The target is a bacterial RelE/StbE family addiction module toxin.

Target sequence: MGWNKDTDFKVIFTEKAEKQAQQILDYIAYELENMQAALSVEQDMKDTAARLSYMAGSLKLCDDADLRALGYRTIHFRRHRYFMLYEVIDDCAYVLGIYHALQDYENILR

Starting nanobody, numbered sequentially along its chain: EVQLVESGGGVVQPGGSLRLSCAASGFAFNGYRLYWYRQAAGIERELIASIGRFGLTDYVDSVKGRFTISRDNSENTMYLQMNSLRAEDTGLYYCAASKRLFFFPPGSPDYWGQGTLVTVSS

Computed backbone of the complex, before any changes:
């Protein structure tokens, strides 16, 4: 898979989102001792960021009223039960966090 | 002090092979994503291959199937095996490293080497 500079949105990961991504991969690789799963999740992160670079403006806002009012959106991984929480400002999609689908991220954010 | 030092460049005939090395020091090599870029005369530097912390590789289409990126974390060294070389592969080859997992679109690495010259000619 290549990379493409001609996209609708520049995808920018916040320091928090970068740390979460590294923690997720480290947990799978070292605590669960499953390097193949860590590689698969890393690939899904890259694929999801690529989808976001074209789709950021067209995905729905969060269901939670407070997060919706802030303009926050989610994009789900295709192969694993994770999603990215993000917002669009100008031509940038800022990934604010990465969460497992079963996490109560709304309470974590409060 | 951070250093990335490329080696292994040289002159080969079309169809030939070369193996480039990038020896790293001064940073926690295991925690970095690594890259090979190349720059032909008059053209901007292009990313051609990357390898993640756990070995996830990616390539531009023009080198897929001919080039193989790899890393040896115990030796703090990255490699590029280049097979079936073509005249258009001629250029200055740079290794690079980034702490961030995600540049999208790919952006500027944190550290760069000085480059090693590959010339493919008859």
């Amino acid at each position: 898979m290549g990379w493409n500079k001609d996209t609708d949105f520049k995808v920018i990961f916040t320091e928090k989102a970068e740390k979460q991504a590294q923690q997720i991969l480290d947990y799978i690789a070292y605590e669960l001792e499953n390097m193949q799963a860590a590689l698969s999740v890393e690939q899904d992160m890259k694929d999801t960021a690529a989808r976001l670079s074209y789709m950021a403006g067209s995905l729905k806002l969060c269901d939670d009223a407070d997060l919706r009012a802030l303009g926050y959106r989610t994009i789900h991984f295709r192969r694993h039960r994770y999603f990215m929480l993000y917002e669009v400002i100008d031509d940038c999609a800022y990934v604010l966090g990465i969460y497992h689908a079963l996490q109560d991220y709304e309470n974590i954010l409060r | 002090e951070v250093q990335l030092v490329e080696s292994g460049g040289g002159v080969v005939q079309p169809g030939g092979s070369l193996r480039l090395s990038c020896a790293a020091s001064g940073f926690a090599f295991n925690g970095y994503r690594l890259y090979w870029y190349r720059q032909a005369a008059g053209i901007e530097r292009e990313l051609i291959a990357s390898i993640g912390r756990f070995g996830l590789t990616d390539y531009v289409d023009s080198v897929k199937g001919r080039f193989t990126i790899s890393r040896d974390n115990s030796e703090n060294t990255m490699y590029l095996q280049m097979n079936s070389l073509r005249a258009e592969d001629t250029g200055l080859y740079y290794c690079a490293a980034s702490k961030r997992l995600f540049f999208f679109p790919p952006g500027s690495p944190d550290y760069w080497g000085q480059g090693t010259l590959v010339t493919v000619s008859s």

Every structure and binding outcome here is a computed prediction, and nothing has been measured.

Q: What does Gly55Leu, in the binder's CDR2, do to the starting design?

A: It is predicted to be harmless, with no gain, and is not kept. Leucine, like glycine, only grazes target Leu39, while binder Leu47, Asp58 and Val60 lose their packing against target Trp3.

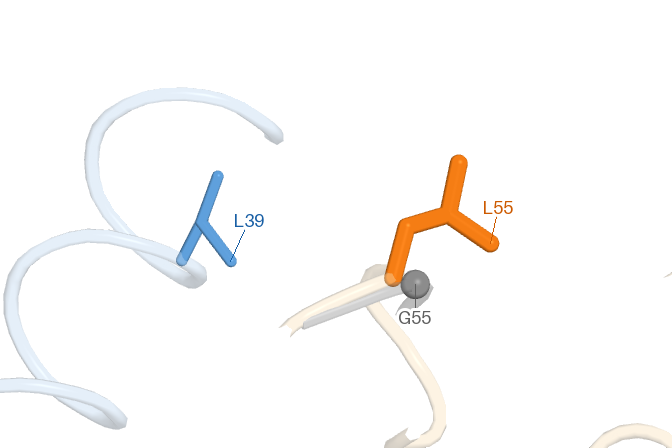
Gly55Leu beside target Leu39, with the old side chain in gray, the new one in orange and the target in blue. Dashes in these pictures mark polar contacts in a single prediction; the text counts only contacts that most of the models share.

Q: How does Phe54Tyr in CDR2 fare alongside Arg100Leu, Phe104Gly and Pro106Ser in CDR3?

A: The design comes out level, so the start stays. Tyr54 keeps the ring's packing and adds hydrogen bonds to target Asp26. Leu100 loses arginine's bonds to target Phe13 and Glu18, and Gly104 gives up target Val11, Ala49 and Ala50. Gains and losses may cancel.

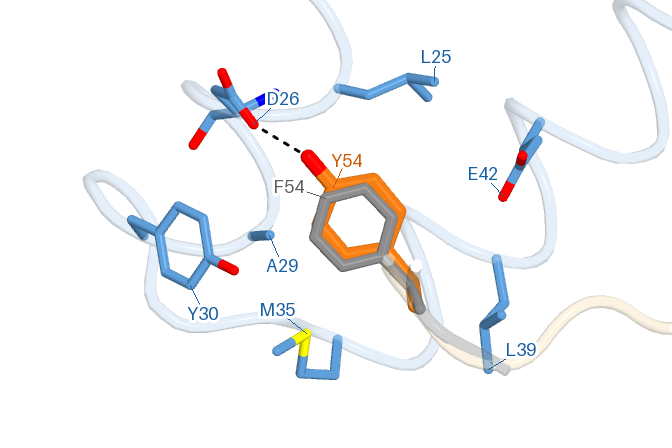
Phe54Tyr among target Leu25, Asp26, Tyr30 and Met35.

Q: What happens with Gly52Glu, Gly55Lys, Phe104Gly and Pro106Ile?

A: This design falls far behind the start in the prediction. It has no reliable placement on the target, so its contacts cannot be read. Binder Gly52 lies beside target Glu42, where a glutamate might be repelled.

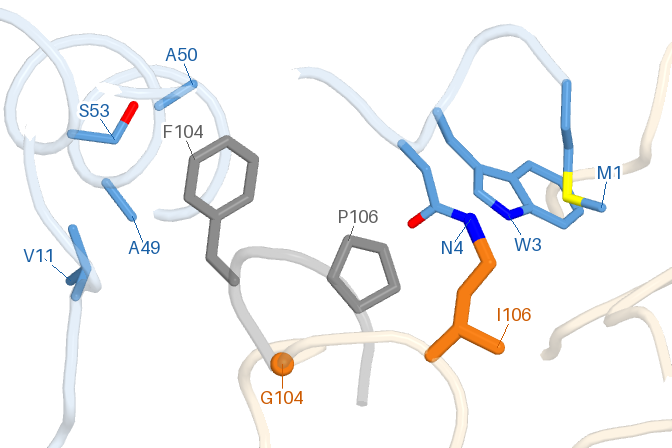
Phe104Gly and Pro106Ile with target Trp3, Val11, Ala49 and Ala50.

Q: What is the effect of Phe103Pro alone, in CDR3?

A: It is predicted to be very helpful and gives the best design so far. Neither residue holds a steady target contact here, but binder Arg53 gains a hydrogen bond to target Gln22, and binder Phe104 and Pro105 settle against target Lys46 and Trp3, respectively. Proline restricts the backbone and may favor a loop shape that fits.

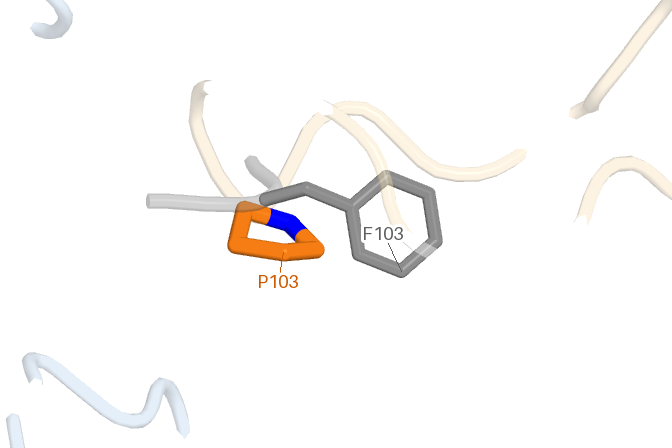
Phe103Pro, with no target residue near enough to draw.

Q: With Pro103 in place, how do Phe54Tyr, Phe104Gly, Pro105Leu and Pro106Ser perform?

A: The design is inferior by the score and is dropped. Tyr54 again bonds to target Asp26, but Gly104 and Leu105 lose the packing against target Lys46 and Trp3, which may outweigh that gain.

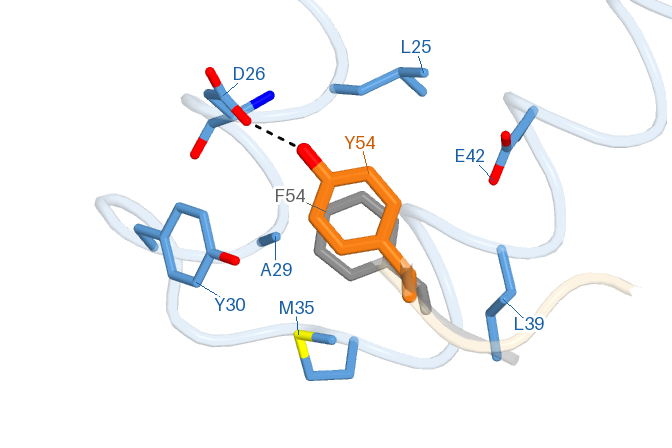
Phe54Tyr with target Asp26, Ala29, Tyr30 and Leu39.

Q: What about Arg53Lys, Phe54Tyr and Pro105Asp?

A: Together they are predicted to be harmful. Although Tyr54 bonds to target Asp26 and Lys53 retains the salt bridge there, the hydrogen bond to target Gln22 disappears. Asp105 also loses proline's contact with target Trp3, whose ring probably suits a nonpolar partner better.

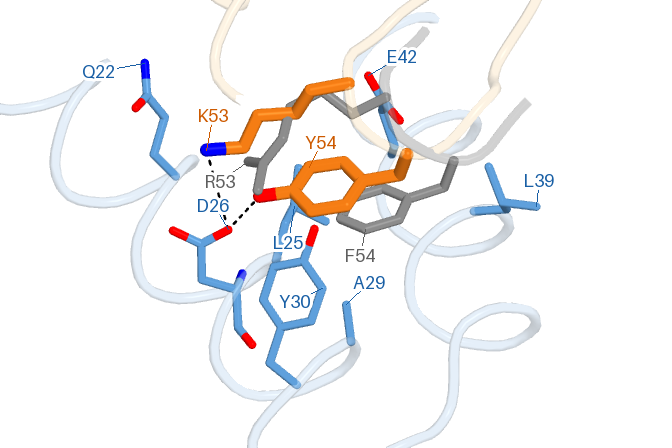
Phe54Tyr and Arg53Lys near target Gln22, Asp26 and Tyr30.

Q: How does Arg33Tyr in CDR1 do with Phe54Tyr and Phe104Arg?

A: The design comes out ahead in the prediction, and all three mutations carry forward. Tyr54 hydrogen-bonds to the side chain and backbone of target Asp26, which phenylalanine cannot do. Arg104 rests against target Ile12 instead of Lys46, and Tyr33, like the arginine it replaces, only brushes the target. Binder Arg100 also gains a bond to the backbone of target Phe13. No single mutation can take the credit.

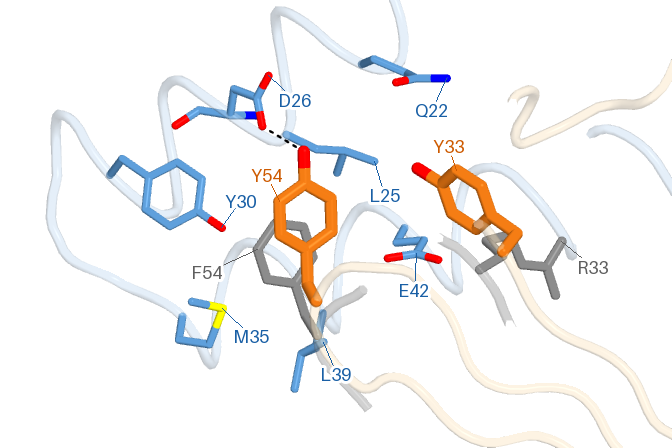
Phe54Tyr and Arg33Tyr with target Gln22, Asp26 and Glu42.

Q: What follows from Arg53Ile, Tyr54Phe, Leu101Ser and Arg104Phe?

A: The result is far inferior by the score, with no dependable model of the complex. Ile53 and Phe54 lack the groups that bond to target Asp26, a plausible but unisolated cause.

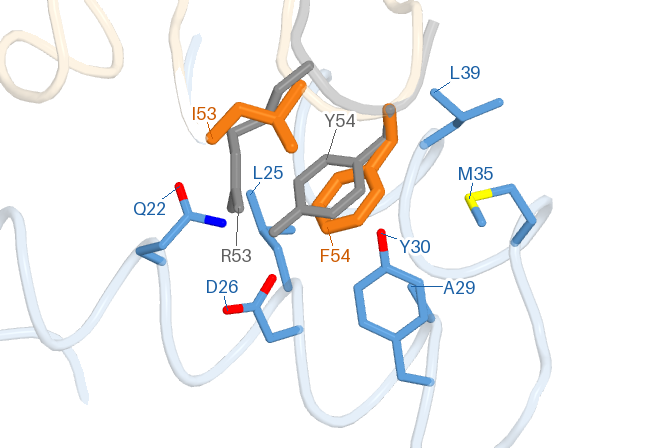
Tyr54Phe and Arg53Ile near target Gln22, Asp26 and Tyr30.

Q: How does Arg53Gly fare by itself?

A: It is predicted to be harmful. Glycine makes no lasting target contact, and the salt bridge to target Asp26 is gone, suggesting that a positive charge here matters.

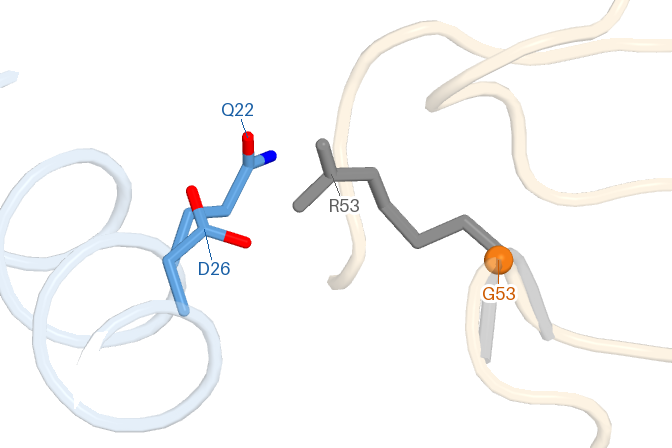
Arg53Gly beside target Gln22 and Asp26.

Q: What do Tyr33Phe, Arg53Lys and Arg100Leu do together?

A: They come out behind in the prediction. Phe33 packs against target Gln22 and Lys53 hydrogen-bonds to it, but Leu100 loses the salt bridge to target Glu15 and the bond to the Phe13 backbone. Binder Asp58 also loses its salt bridge to target Lys46. These polar losses may dominate.

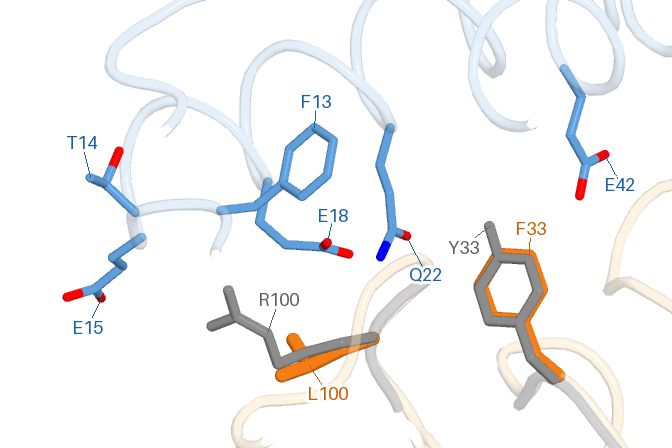
Arg100Leu and Tyr33Phe with target Phe13, Glu15, Glu18 and Gln22.

Q: What is the outcome of Gly52Lys, Leu56Lys, Asp58Val and Phe102Trp?

A: They are predicted to be very harmful, and the binder's position becomes uncertain. In the best design so far, Phe102 fits against target Phe13, Met45, Lys46 and Ala49, where tryptophan may be too large. The CDR2 mutations also add positive charge and remove the acidic partner of target Lys46.

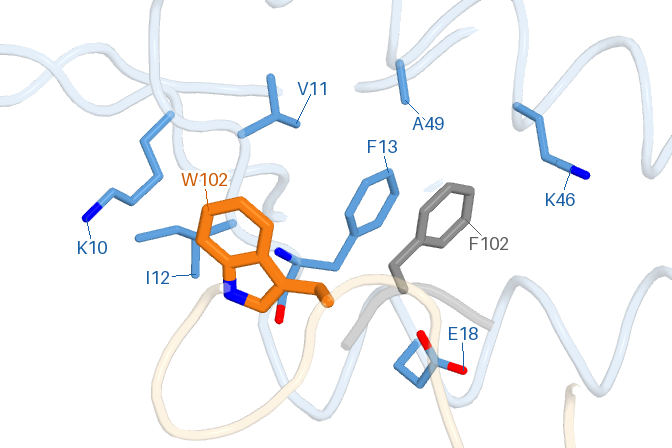
Phe102Trp, laid onto the earlier design's pose, near target Phe13, Lys46 and Ala49.

Q: What does Arg53Lys do alone?

A: It is level by the score and is not adopted. Lysine preserves the salt bridge to target Asp26 and adds a hydrogen bond to target Gln22, so either positive side chain appears to serve.

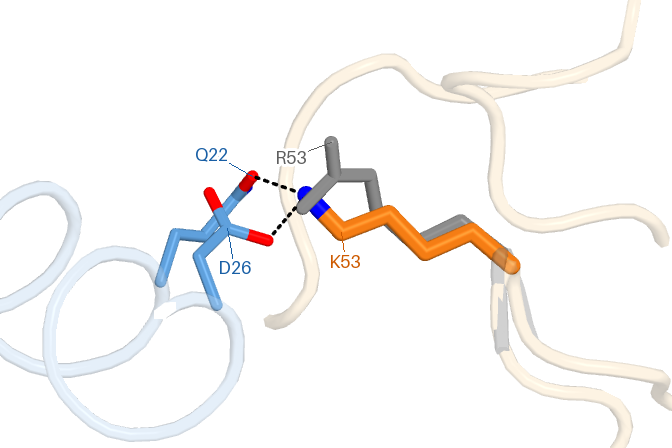
Arg53Lys beside target Gln22 and Asp26.

Q: And Arg100Leu alone?

A: This design is inferior by the score. Leucine still lies against target Glu18 but cannot bond to target Glu15 or Phe13, and binder Phe102 loses contact with target Ala49. Packing alone seems a poor substitute for arginine's charged tip.

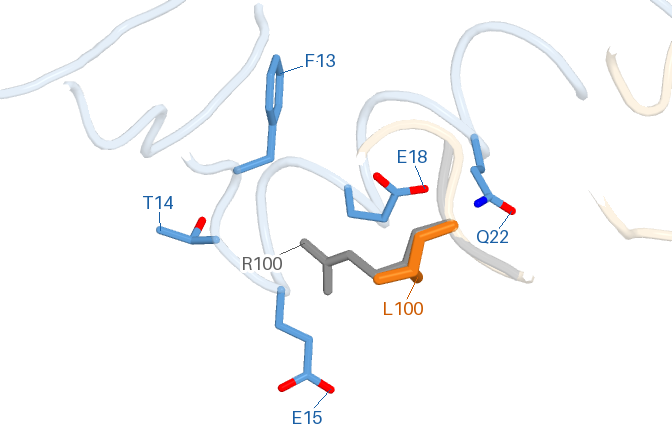
Arg100Leu with target Phe13, Glu15 and Glu18.

Q: How does Gly52Ser, in CDR2, compare?

A: The prediction is about unchanged, and the mutation is set aside. Serine hydrogen-bonds to target Glu42, which glycine hardly reaches, while binder Tyr54 trades packing on target Asp26 for Glu42. An added hydrogen bond need not bring a net gain.

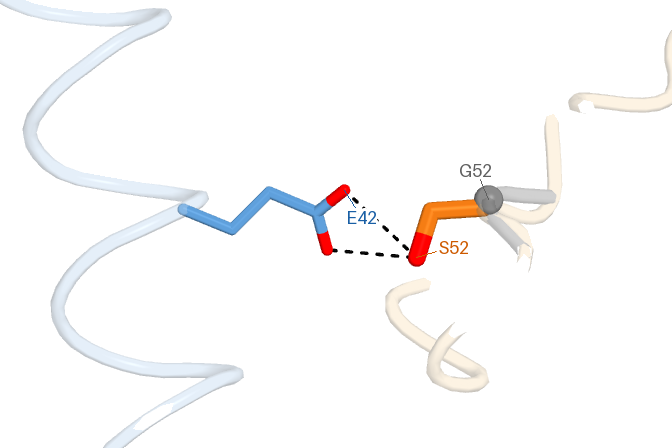
Gly52Ser beside target Glu42.

Q: How do Tyr54Asn and Tyr59Leu in CDR2 perform with Arg100Met and Leu101Tyr in CDR3?

A: They come out far behind in the prediction, leaving no trustworthy pose to inspect. Asn54 lacks the ring that covers target Leu25, Ala29, Tyr30 and Met35, and Met100 has no charge to offer target Glu15. Either loss could contribute, as could the other mutations.

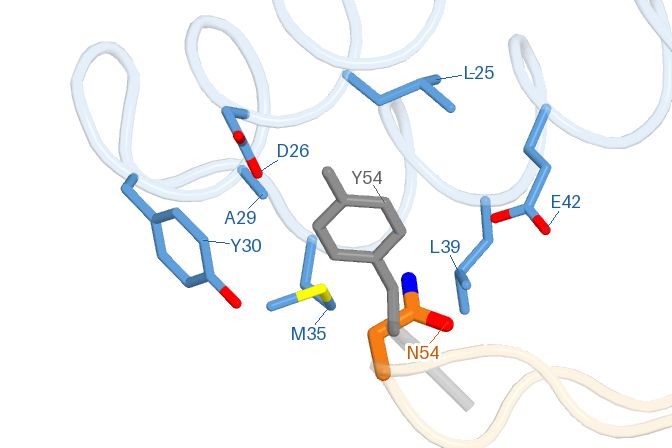
Tyr54Asn, laid onto the earlier design's pose, near target Leu25, Asp26, Tyr30 and Met35.

Q: What if Gly52Ser and Arg53Lys come with Arg104Val and Pro109Met in CDR3?

A: The design is superior by the score and becomes the best design so far. Ser52 and Lys53 add their bonds to target Glu42 and Gln22, and Val104 keeps the contact with target Ile12. Met109 reaches target Trp3, whereas proline has no steady partner. Since the CDR2 mutations are each neutral alone, the gain may come from the CDR3 pair or from the combination.

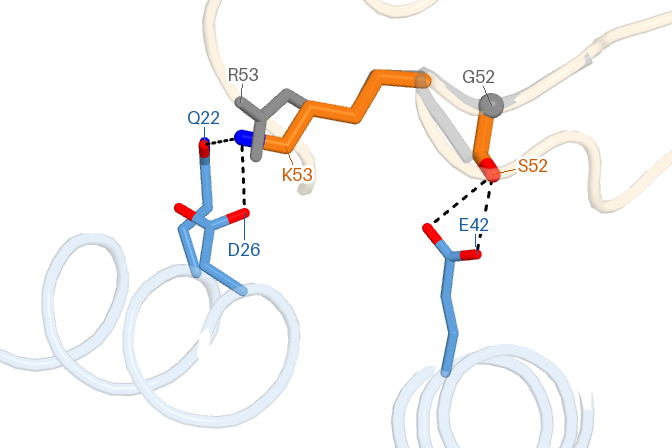
Arg53Lys and Gly52Ser with target Gln22, Asp26 and Glu42.

Q: What does Arg100Gln do to this design?

A: It is predicted to be harmful. Glutamine stays against target Glu18 but loses the bonds to target Glu15 and Phe13, while binder Phe102 and Pro106 lose contact with target Ala49 and Lys10, respectively. As with leucine, arginine's reach and charge are probably what is missing.

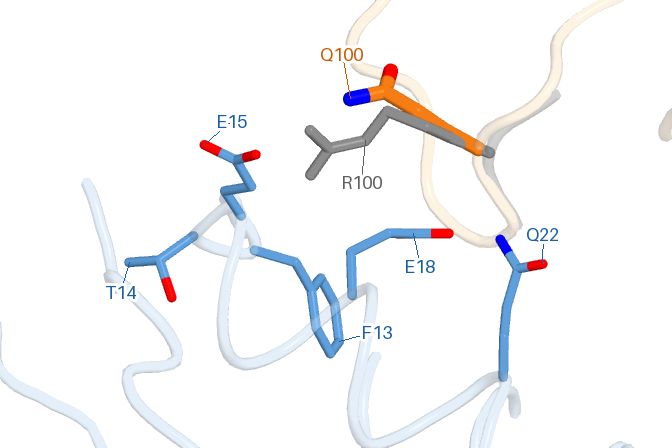
Arg100Gln with target Phe13, Glu15 and Glu18.

Q: What comes of Lys53His, Lys99Ser, Arg100Tyr and Pro106Ile?

A: The design is far inferior by the score. His53 loses the bonds to target Gln22 and Asp26. Tyr100 hydrogen-bonds to target Glu15 but forfeits the salt bridge and the bond to target Phe13. Ile106 touches target Asn4 instead of Trp3, Lys10 and Ile12, while Ser99 keeps its backbone bond to target Gln22. Losing both salt bridges may explain much of the drop.

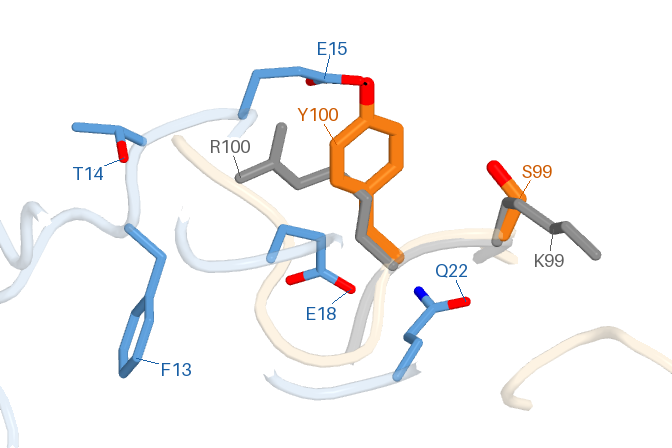
Arg100Tyr and Lys99Ser with target Phe13, Glu15, Glu18 and Gln22.

The best design overall carries Arg33Tyr, Gly52Ser, Arg53Lys, Phe54Tyr, Phe103Pro, Phe104Val and Pro109Met. It comes out far ahead of the start in the prediction, with a confidently modelled interface.

Final sequence: EVQLVESGGGVVQPGGSLRLSCAASGFAFNGYYLYWYRQAAGIERELIASISKYGLTDYVDSVKGRFTISRDNSENTMYLQMNSLRAEDTGLYYCAASKRLFPVPPGSMDYWGQGTLVTVSS

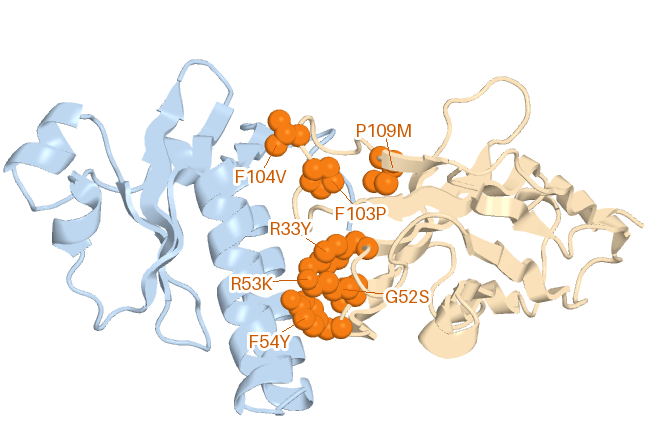
The whole final complex, with the target in pale blue, the binder in pale orange and the side chains that differ from the start as orange spheres.

The predictions favor a binder that meets this target's acidic residues with positive charges: lysine or arginine at binder position 53 for target Asp26, and arginine at 100 for target Glu15 and the Phe13 backbone. Aromatic rings cover the neighboring nonpolar patches, with binder Tyr54 on target Leu25, Ala29, Tyr30 and Met35 while bonding to Asp26, and binder Phe102 on target Phe13, Met45 and Ala49. Proline at binder position 103 is the clearest single gain, probably through loop shape. Nonpolar residues at 104, 106 and 109 suit the surface around target Trp3 and Ile12, though none is tested alone.

The predictions disfavor removing the charge at binder position 53 or 100. On the weaker evidence of combined mutations, they also argue against a charged residue at 52, losing the ring at 54, enlarging Phe102 or replacing Pro105.